The starting design was a 63-residue helical minibinder that lay with its first and third helices against a mostly helical patch of a mitogen-activated protein kinase kinase from a flowering plant (Mesangiospermae).

Target sequence: MEYIDMGTLETLAKNGVSLSEQLLSKICYQVLSGLEYLHSHKIIHRDLKPSNILIDSKMDVKISDFGVSKIMQRTLDPCNSYVGTCAYMSPERFDPDTYGSNYDGYAGDIWSLGLTLLELYMGHFPYLAPGQRPDWATLMCAICIGEPPRLPDGASESFRSFIDCCLQKDSSRRWSATQLLSHSFVSSVGRK

Starting binder sequence: SSPAMERVFAINREVLRLIRAGESQEVILDFLRRELRENERLGRGFVAMVIREYIEWVKRNIQ

Structure prediction before any mutation:
Amino acid sequence: MEYIDMGTLETLAKNGVSLSEQLLSKICYQVLSGLEYLHSHKIIHRDLKPSNILIDSKMDVKISDFGVSKIMQRTLDPCNSYVGTCAYMSPERFDPDTYGSNYDGYAGDIWSLGLTLLELYMGHFPYLAPGQRPDWATLMCAICIGEPPRLPDGASESFRSFIDCCLQKDSSRRWSATQLLSHSFVSSVGRK
Amino acid sequence: SSPAMERVFAINREVLRLIRAGESQEVILDFLRRELRENERLGRGFVAMVIREYIEWVKRNIQ
């Protein structure tokens, strides 16, 4: 089943394809269900990003346990590999003294989810201009010093609220996976 | 994480600390140039490349 139809969400982002809110809501619900399961069993994913989210032709979504990411890392330039590994990390991973008095890996996963959804909606990585190649300093300074990226004009208030609940610099202000499953952006998907 | 990534994170933390402390461009560049020299001496090519990126960023963005 998974083998024949499985692709990653990274492929969609690399093609500059922007995903609709309706599709993202369905993807988000399934990713959140997976995260809530992991977190309830005291497991932190630590590497949530488009290349670790698998989707098939039936729109069934699964979180990968790092296999795809490791394969890609072996074939990438070491510089690009390190940037790609760290780009979705929450600010407190780089600057714990400023943004989190007690690192909360569960909240780190939520940041990574928010950034992933924002990227899929925008069609490019939020901290960079479309087509801009990342360098370490630009990325780290944007994540750690800058404000969280925001949805562009035209996005629904529900989606904007969801992203704001994920992309808080202070990890203690992020919603849990359980709370996010109740958020209006995804709660209608889980009905019926 | 790898030793190279831990070294990059440590450099990142110090650059951020200096920026938030309001230190001048020259103070921050002095730190980065010392780190570059040390990491080049130790053959740490990846870490040196990251430090060069920080030097250029600081030149463009810090007064």

On binder helix 1, M5, V8 and F9 gathered around the target's aromatic Y82, F94 and W136, while L16 and R20 reached target D95 and C144. Helix 3 ran from F46, on target Y82, past E53 and Y54 to W57, on target C141. All structures and binding changes described here came from computational prediction rather than experiment.

Trial 1, F9D/E53Y, came out far behind the starting design in the prediction. Binder F9 had rested against target C86, F94 and W136, and E53 had hydrogen-bonded to the W136 backbone. The variant could not be placed reliably. Putting a carboxylate in an aromatic pocket was a plausible cause, but the two mutations were not separated.

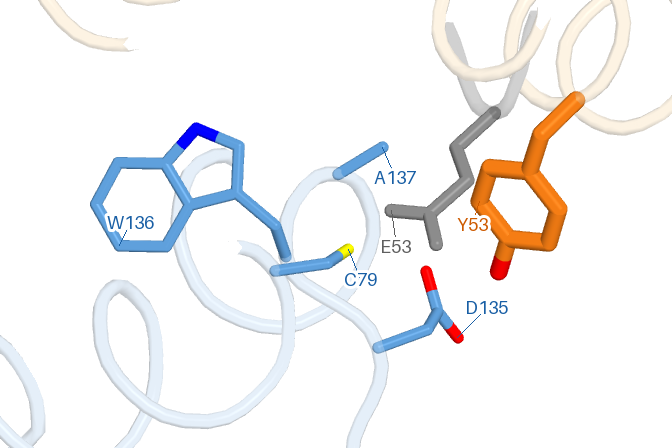
E53Y near target C79, D135, W136 and A137, with the old side chain gray, the new one orange and target residues blue. Each close-up shows one of several predicted models, with close polar atoms joined by dashes; the description keeps to bonds found in a majority of the models.

In trial 2, E53Q raised predicted affinity and became the running best. Binder E53 had sat close to the likewise negative target D135. Glutamine kept that contact and the hydrogen bond to the W136 backbone, probably relieving repulsion while preserving shape. Nearby, binder Y54 gained target C141, and W57 traded A137 for I145.

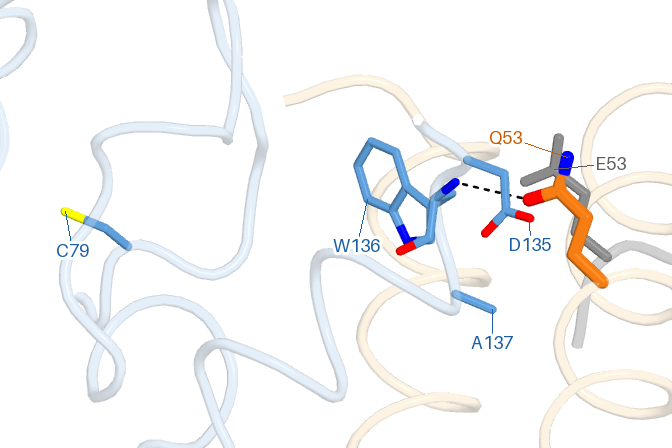
E53Q beside target C79, D135, W136 and A137.

Trial 3 added L16R to the E53Q design, and computed binding went down sharply. Binder L16 had touched target D95, C144 and I145; with arginine, no dependable complex emerged. Despite the nearby aspartate, this largely nonpolar site seemed ill suited to a long, charged side chain.

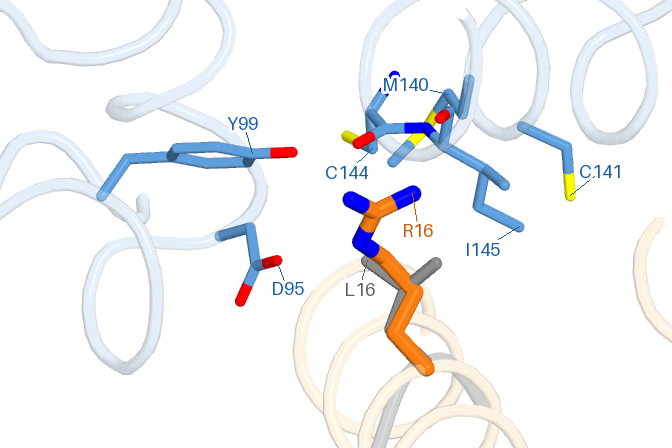
L16R laid onto the earlier design's pose, near target D95, C144 and I145.

S1L/Y54I, in trial 4, greatly underperformed the running best in silico. Binder S1 had made no lasting contact, whereas Y54 had lain against target A137 and C141. The variant's placement was uncertain. Losing the ring was the likelier cause, though neither mutation was isolated.

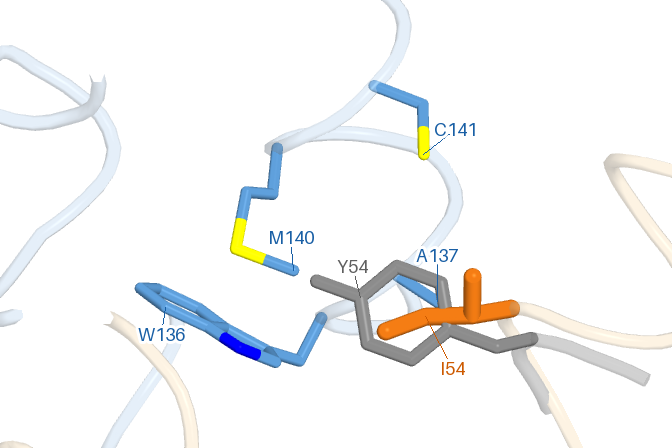
Y54I with target W136, A137, M140 and C141.

Trial 5 tested I19A/Y54F, and predicted affinity was much lower. Binder I19 had only grazed target I145, and phenylalanine retained the ring that had met A137 and C141, yet no clear binding mode remained. The missing hydroxyl, the smaller residue at 19, or both could have been responsible.

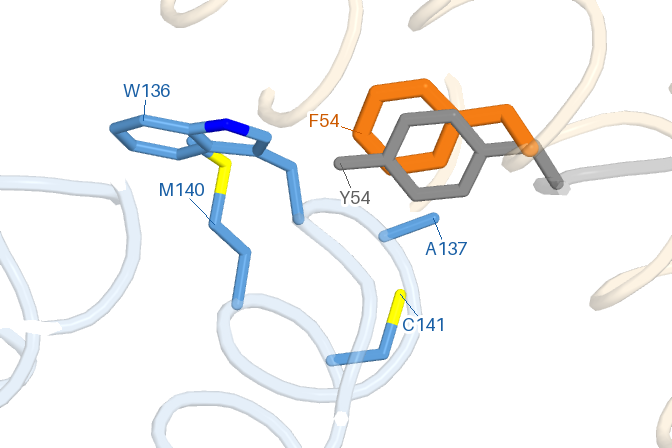
Y54F alongside target W136, A137, M140 and C141.

With M5Y/Y54L in trial 6, computed binding fell steeply. Binder M5 had fitted against target Y82 and W136, where a rigid tyrosine might have been crowded, and leucine removed the ring facing A137 and C141. There was no reliable complex in which to check either idea.

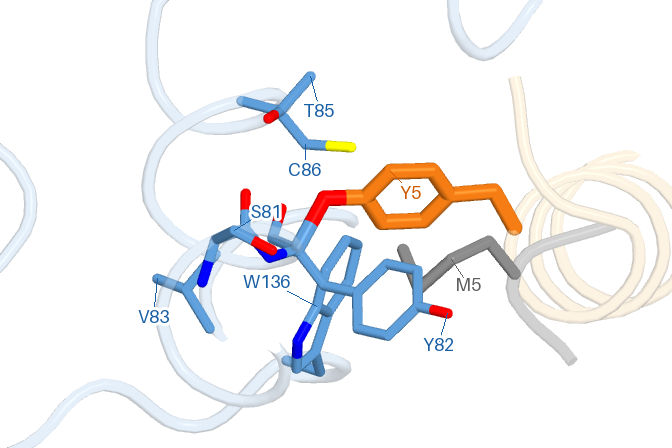
M5Y near target Y82, T85, C86 and W136.

Trial 7, F9P/Y54R, was expected to reduce affinity greatly. In the running best, binder F9 touched target F94 and M140, and Y54 touched A137 and C141; the variant found no convincing fit. Proline could have distorted helix 1, while arginine brought charge to a nonpolar surface.

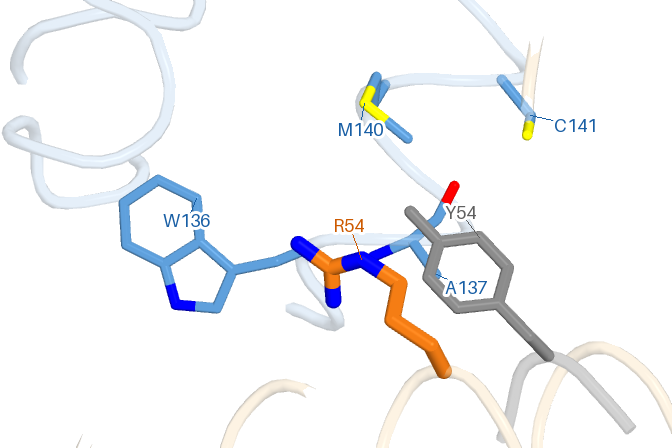
Y54R beside target W136, A137, M140 and C141.

Trial 8 made Y54L alone and finished far behind in the prediction. The packing against target A137 and C141 gave way to an uncertain arrangement, so this mutation was damaging even without M5Y. Hydrophobicity alone apparently could not replace tyrosine.

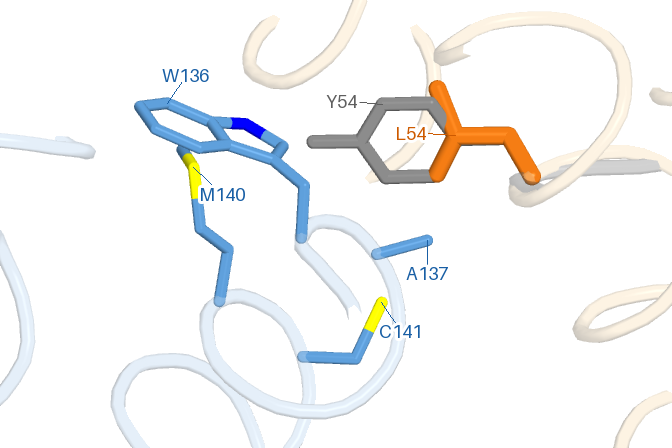
Y54L laid onto the earlier design's pose, with target W136, A137, M140 and C141.

In trial 9, R20F left predicted affinity far lower. Binder R20 had formed a salt bridge with target D95, leaned on T98, and hydrogen-bonded to Y99 and the C144 backbone. Phenylalanine could supply none of those polar links, which probably explained why the variant lacked a well-defined position.

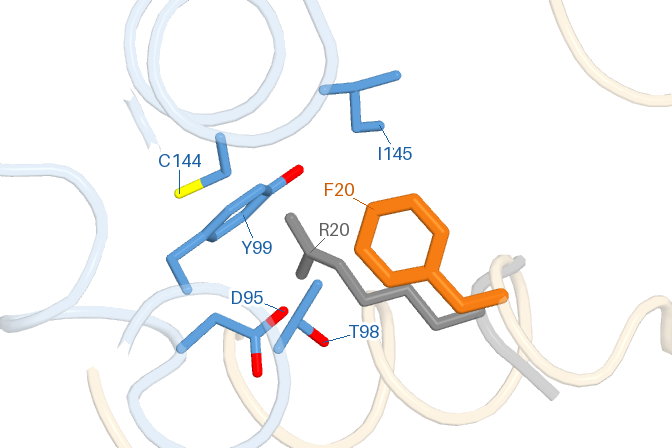
R20F among target D95, T98, Y99, C144 and I145.

Y54V, in trial 10, underperformed by a wide margin in silico, leaving the E53Q design as the running best. No trustworthy complex was obtained. Short, branched valine probably could not cover target A137 and C141 as tyrosine had, and may also have suited the helix less well.

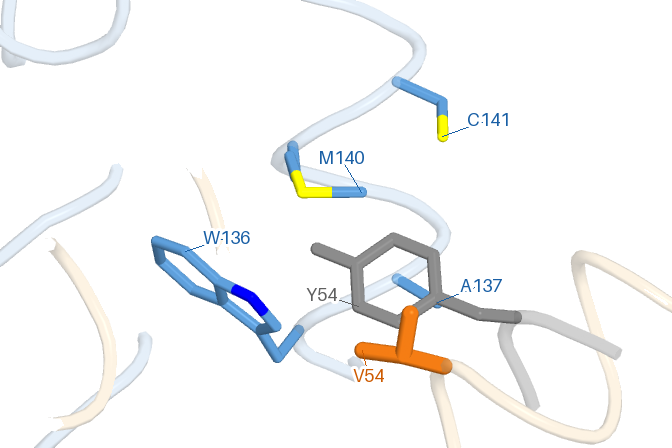
Y54V near target W136, A137, M140 and C141.

Trial 11 introduced L16F, which was expected to enhance affinity and was carried forward with E53Q. Binder F16 kept leucine's contacts with target D95, C144 and I145 and also reached M140 and C141. The neutral ring seemed to fill the site where arginine had fared badly. Binder I19 settled onto target I145 and W57 regained A137, while Y54 lost C141.

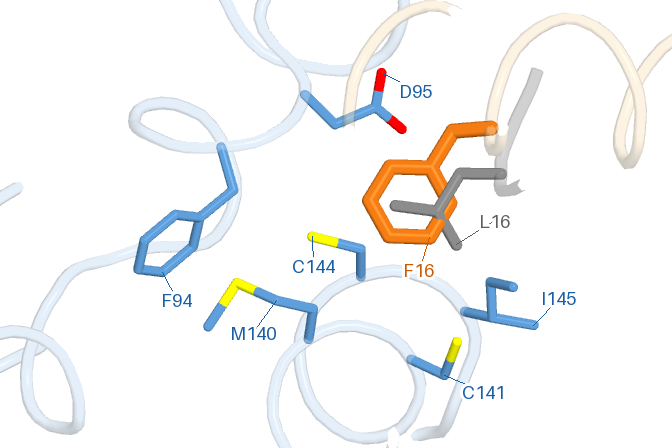
L16F among target F94, D95, M140, C141, C144 and I145.

In trial 12, F46S/W57Y came out ahead in the prediction, and both mutations joined the running best. Binder F46 had touched target C79 and Y82; serine gave up C79 but added a hydrogen bond to Y82. Binder Y57 stayed on target C141 and exchanged A137 for T138. On helix 1, M5, V8 and N12 picked up target T85, Y82 and M140, respectively. The binder may have reseated a little, but neither mutation could be credited alone.

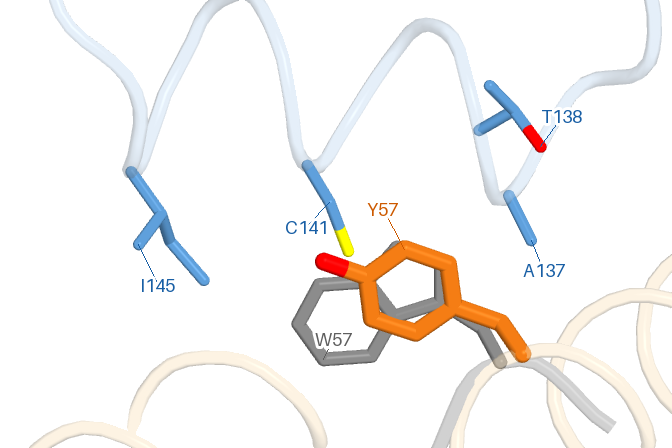
W57Y beside target A137, T138, C141 and I145.

Trial 13, V8E/F9Y, sent computed binding down. Binder E8 hydrogen-bonded to target Y82 but lost valine's contact with W136, while Y9 kept F94 and W136 but lost C86. Binder S46 also lost its hydrogen bond to target Y82, and M5 and N12 left T85 and M140. Added polarity in this aromatic patch may have cost more than the new bond returned.

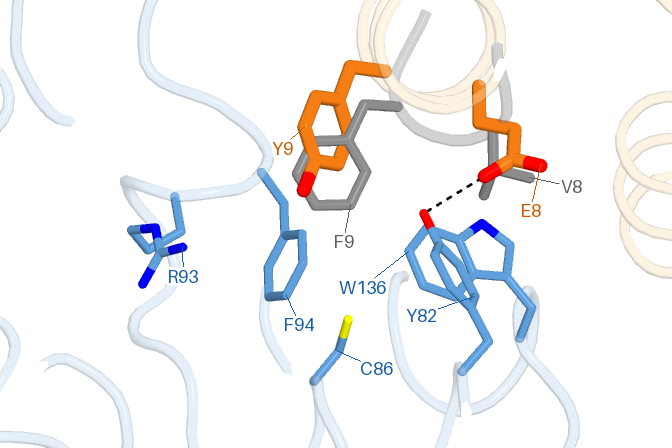
V8E/F9Y with target Y82, C86, R93, F94 and W136.

R13M/S46A, in trial 14, gave a much lower predicted affinity. Binder M13 touched target P96 just as arginine had. Binder A46 remained on target Y82 without the hydrogen bond, and N12 lost M140. These modest contact changes did not explain so large a drop.

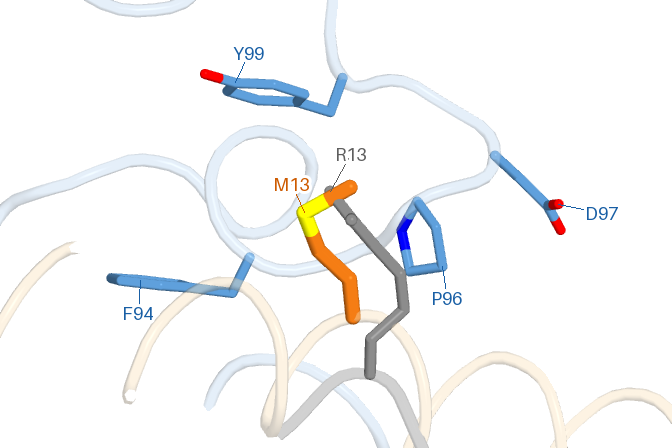
R13M near target F94, P96, D97 and Y99.

Trial 15 tested V8M/F9L, which left computed binding about level and was not kept. Binder M8 retained target Y82 and W136, and L9 retained F94 and W136 but not C86. Binder M5 gained W136, while I19 left I145, V50 left Y82 and S46 lost its hydrogen bond. The patch appeared to tolerate this different nonpolar pair.

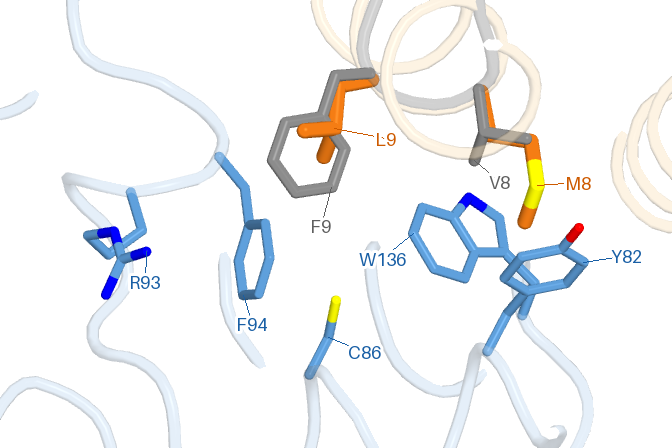
V8M/F9L alongside target Y82, C86, R93, F94 and W136.

In trial 16, V8F/E14Q outperformed the running best in silico and was kept. Binder F8 set a larger, aromatic surface against valine's partners, target Y82 and W136, while position 14 had no consistent contact before or after. Binder M5 gained target W136, R20 gained I145, and Q53 added a hydrogen bond to the A137 backbone, although I19 left I145 and S46 left Y82 entirely. Location made F8 the likelier contributor, but it was not tested alone.

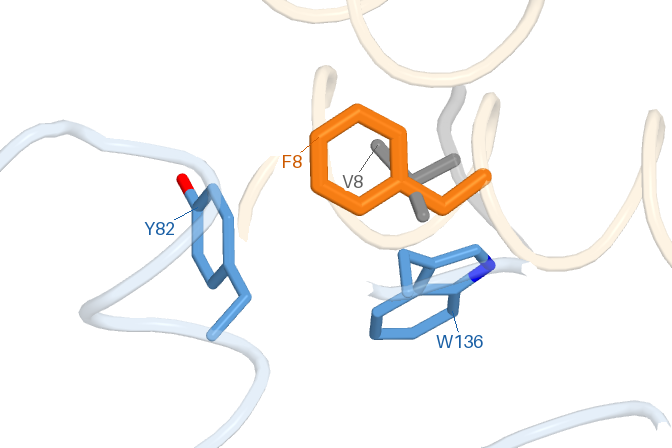
V8F beside target Y82 and W136.

The overall best design carried V8F/E14Q/L16F/F46S/E53Q/W57Y. It came out far ahead of the start in the prediction, with a confidently modelled interface.

Final binder sequence: SSPAMERFFAINRQVFRLIRAGESQEVILDFLRRELRENERLGRGSVAMVIRQYIEYVKRNIQ

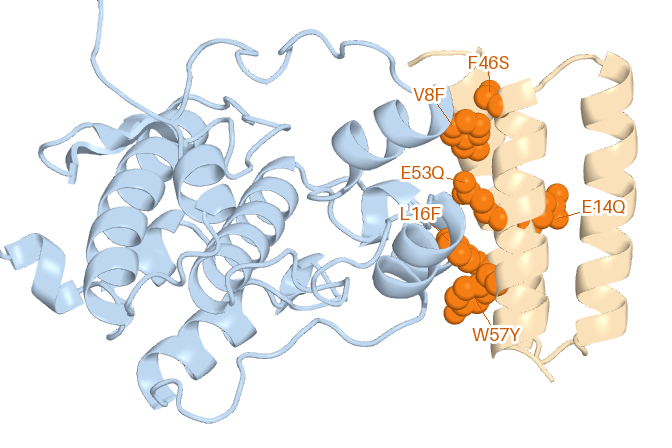
The final complex, with the target pale blue, the binder pale orange and side chains that differ from the start as orange spheres.

Against this target, the predictions favored nonpolar packing along binder helix 1: M5, F8 and F9 around target Y82, F94 and W136, and F16 over M140, C141, C144 and I145. They also favored arginine at binder position 20, linking target D95, T98, Y99 and the C144 backbone. On helix 3, they preferred neutral Q53, which hydrogen-bonded to the target backbone beside D135, and tyrosine at 54 against W136, A137 and C141. Binder S46 and Y57 were supported only as a pair, and S46 made no contact in the final model.

The predictions argued against glutamate at binder position 53, arginine at 16, phenylalanine at 20 and smaller aliphatic residues at 54; every variant lacking Y54 fell far behind. On weaker evidence from paired mutations, they also disfavored added polarity at 8 and 9, proline at 9, and R13M/S46A.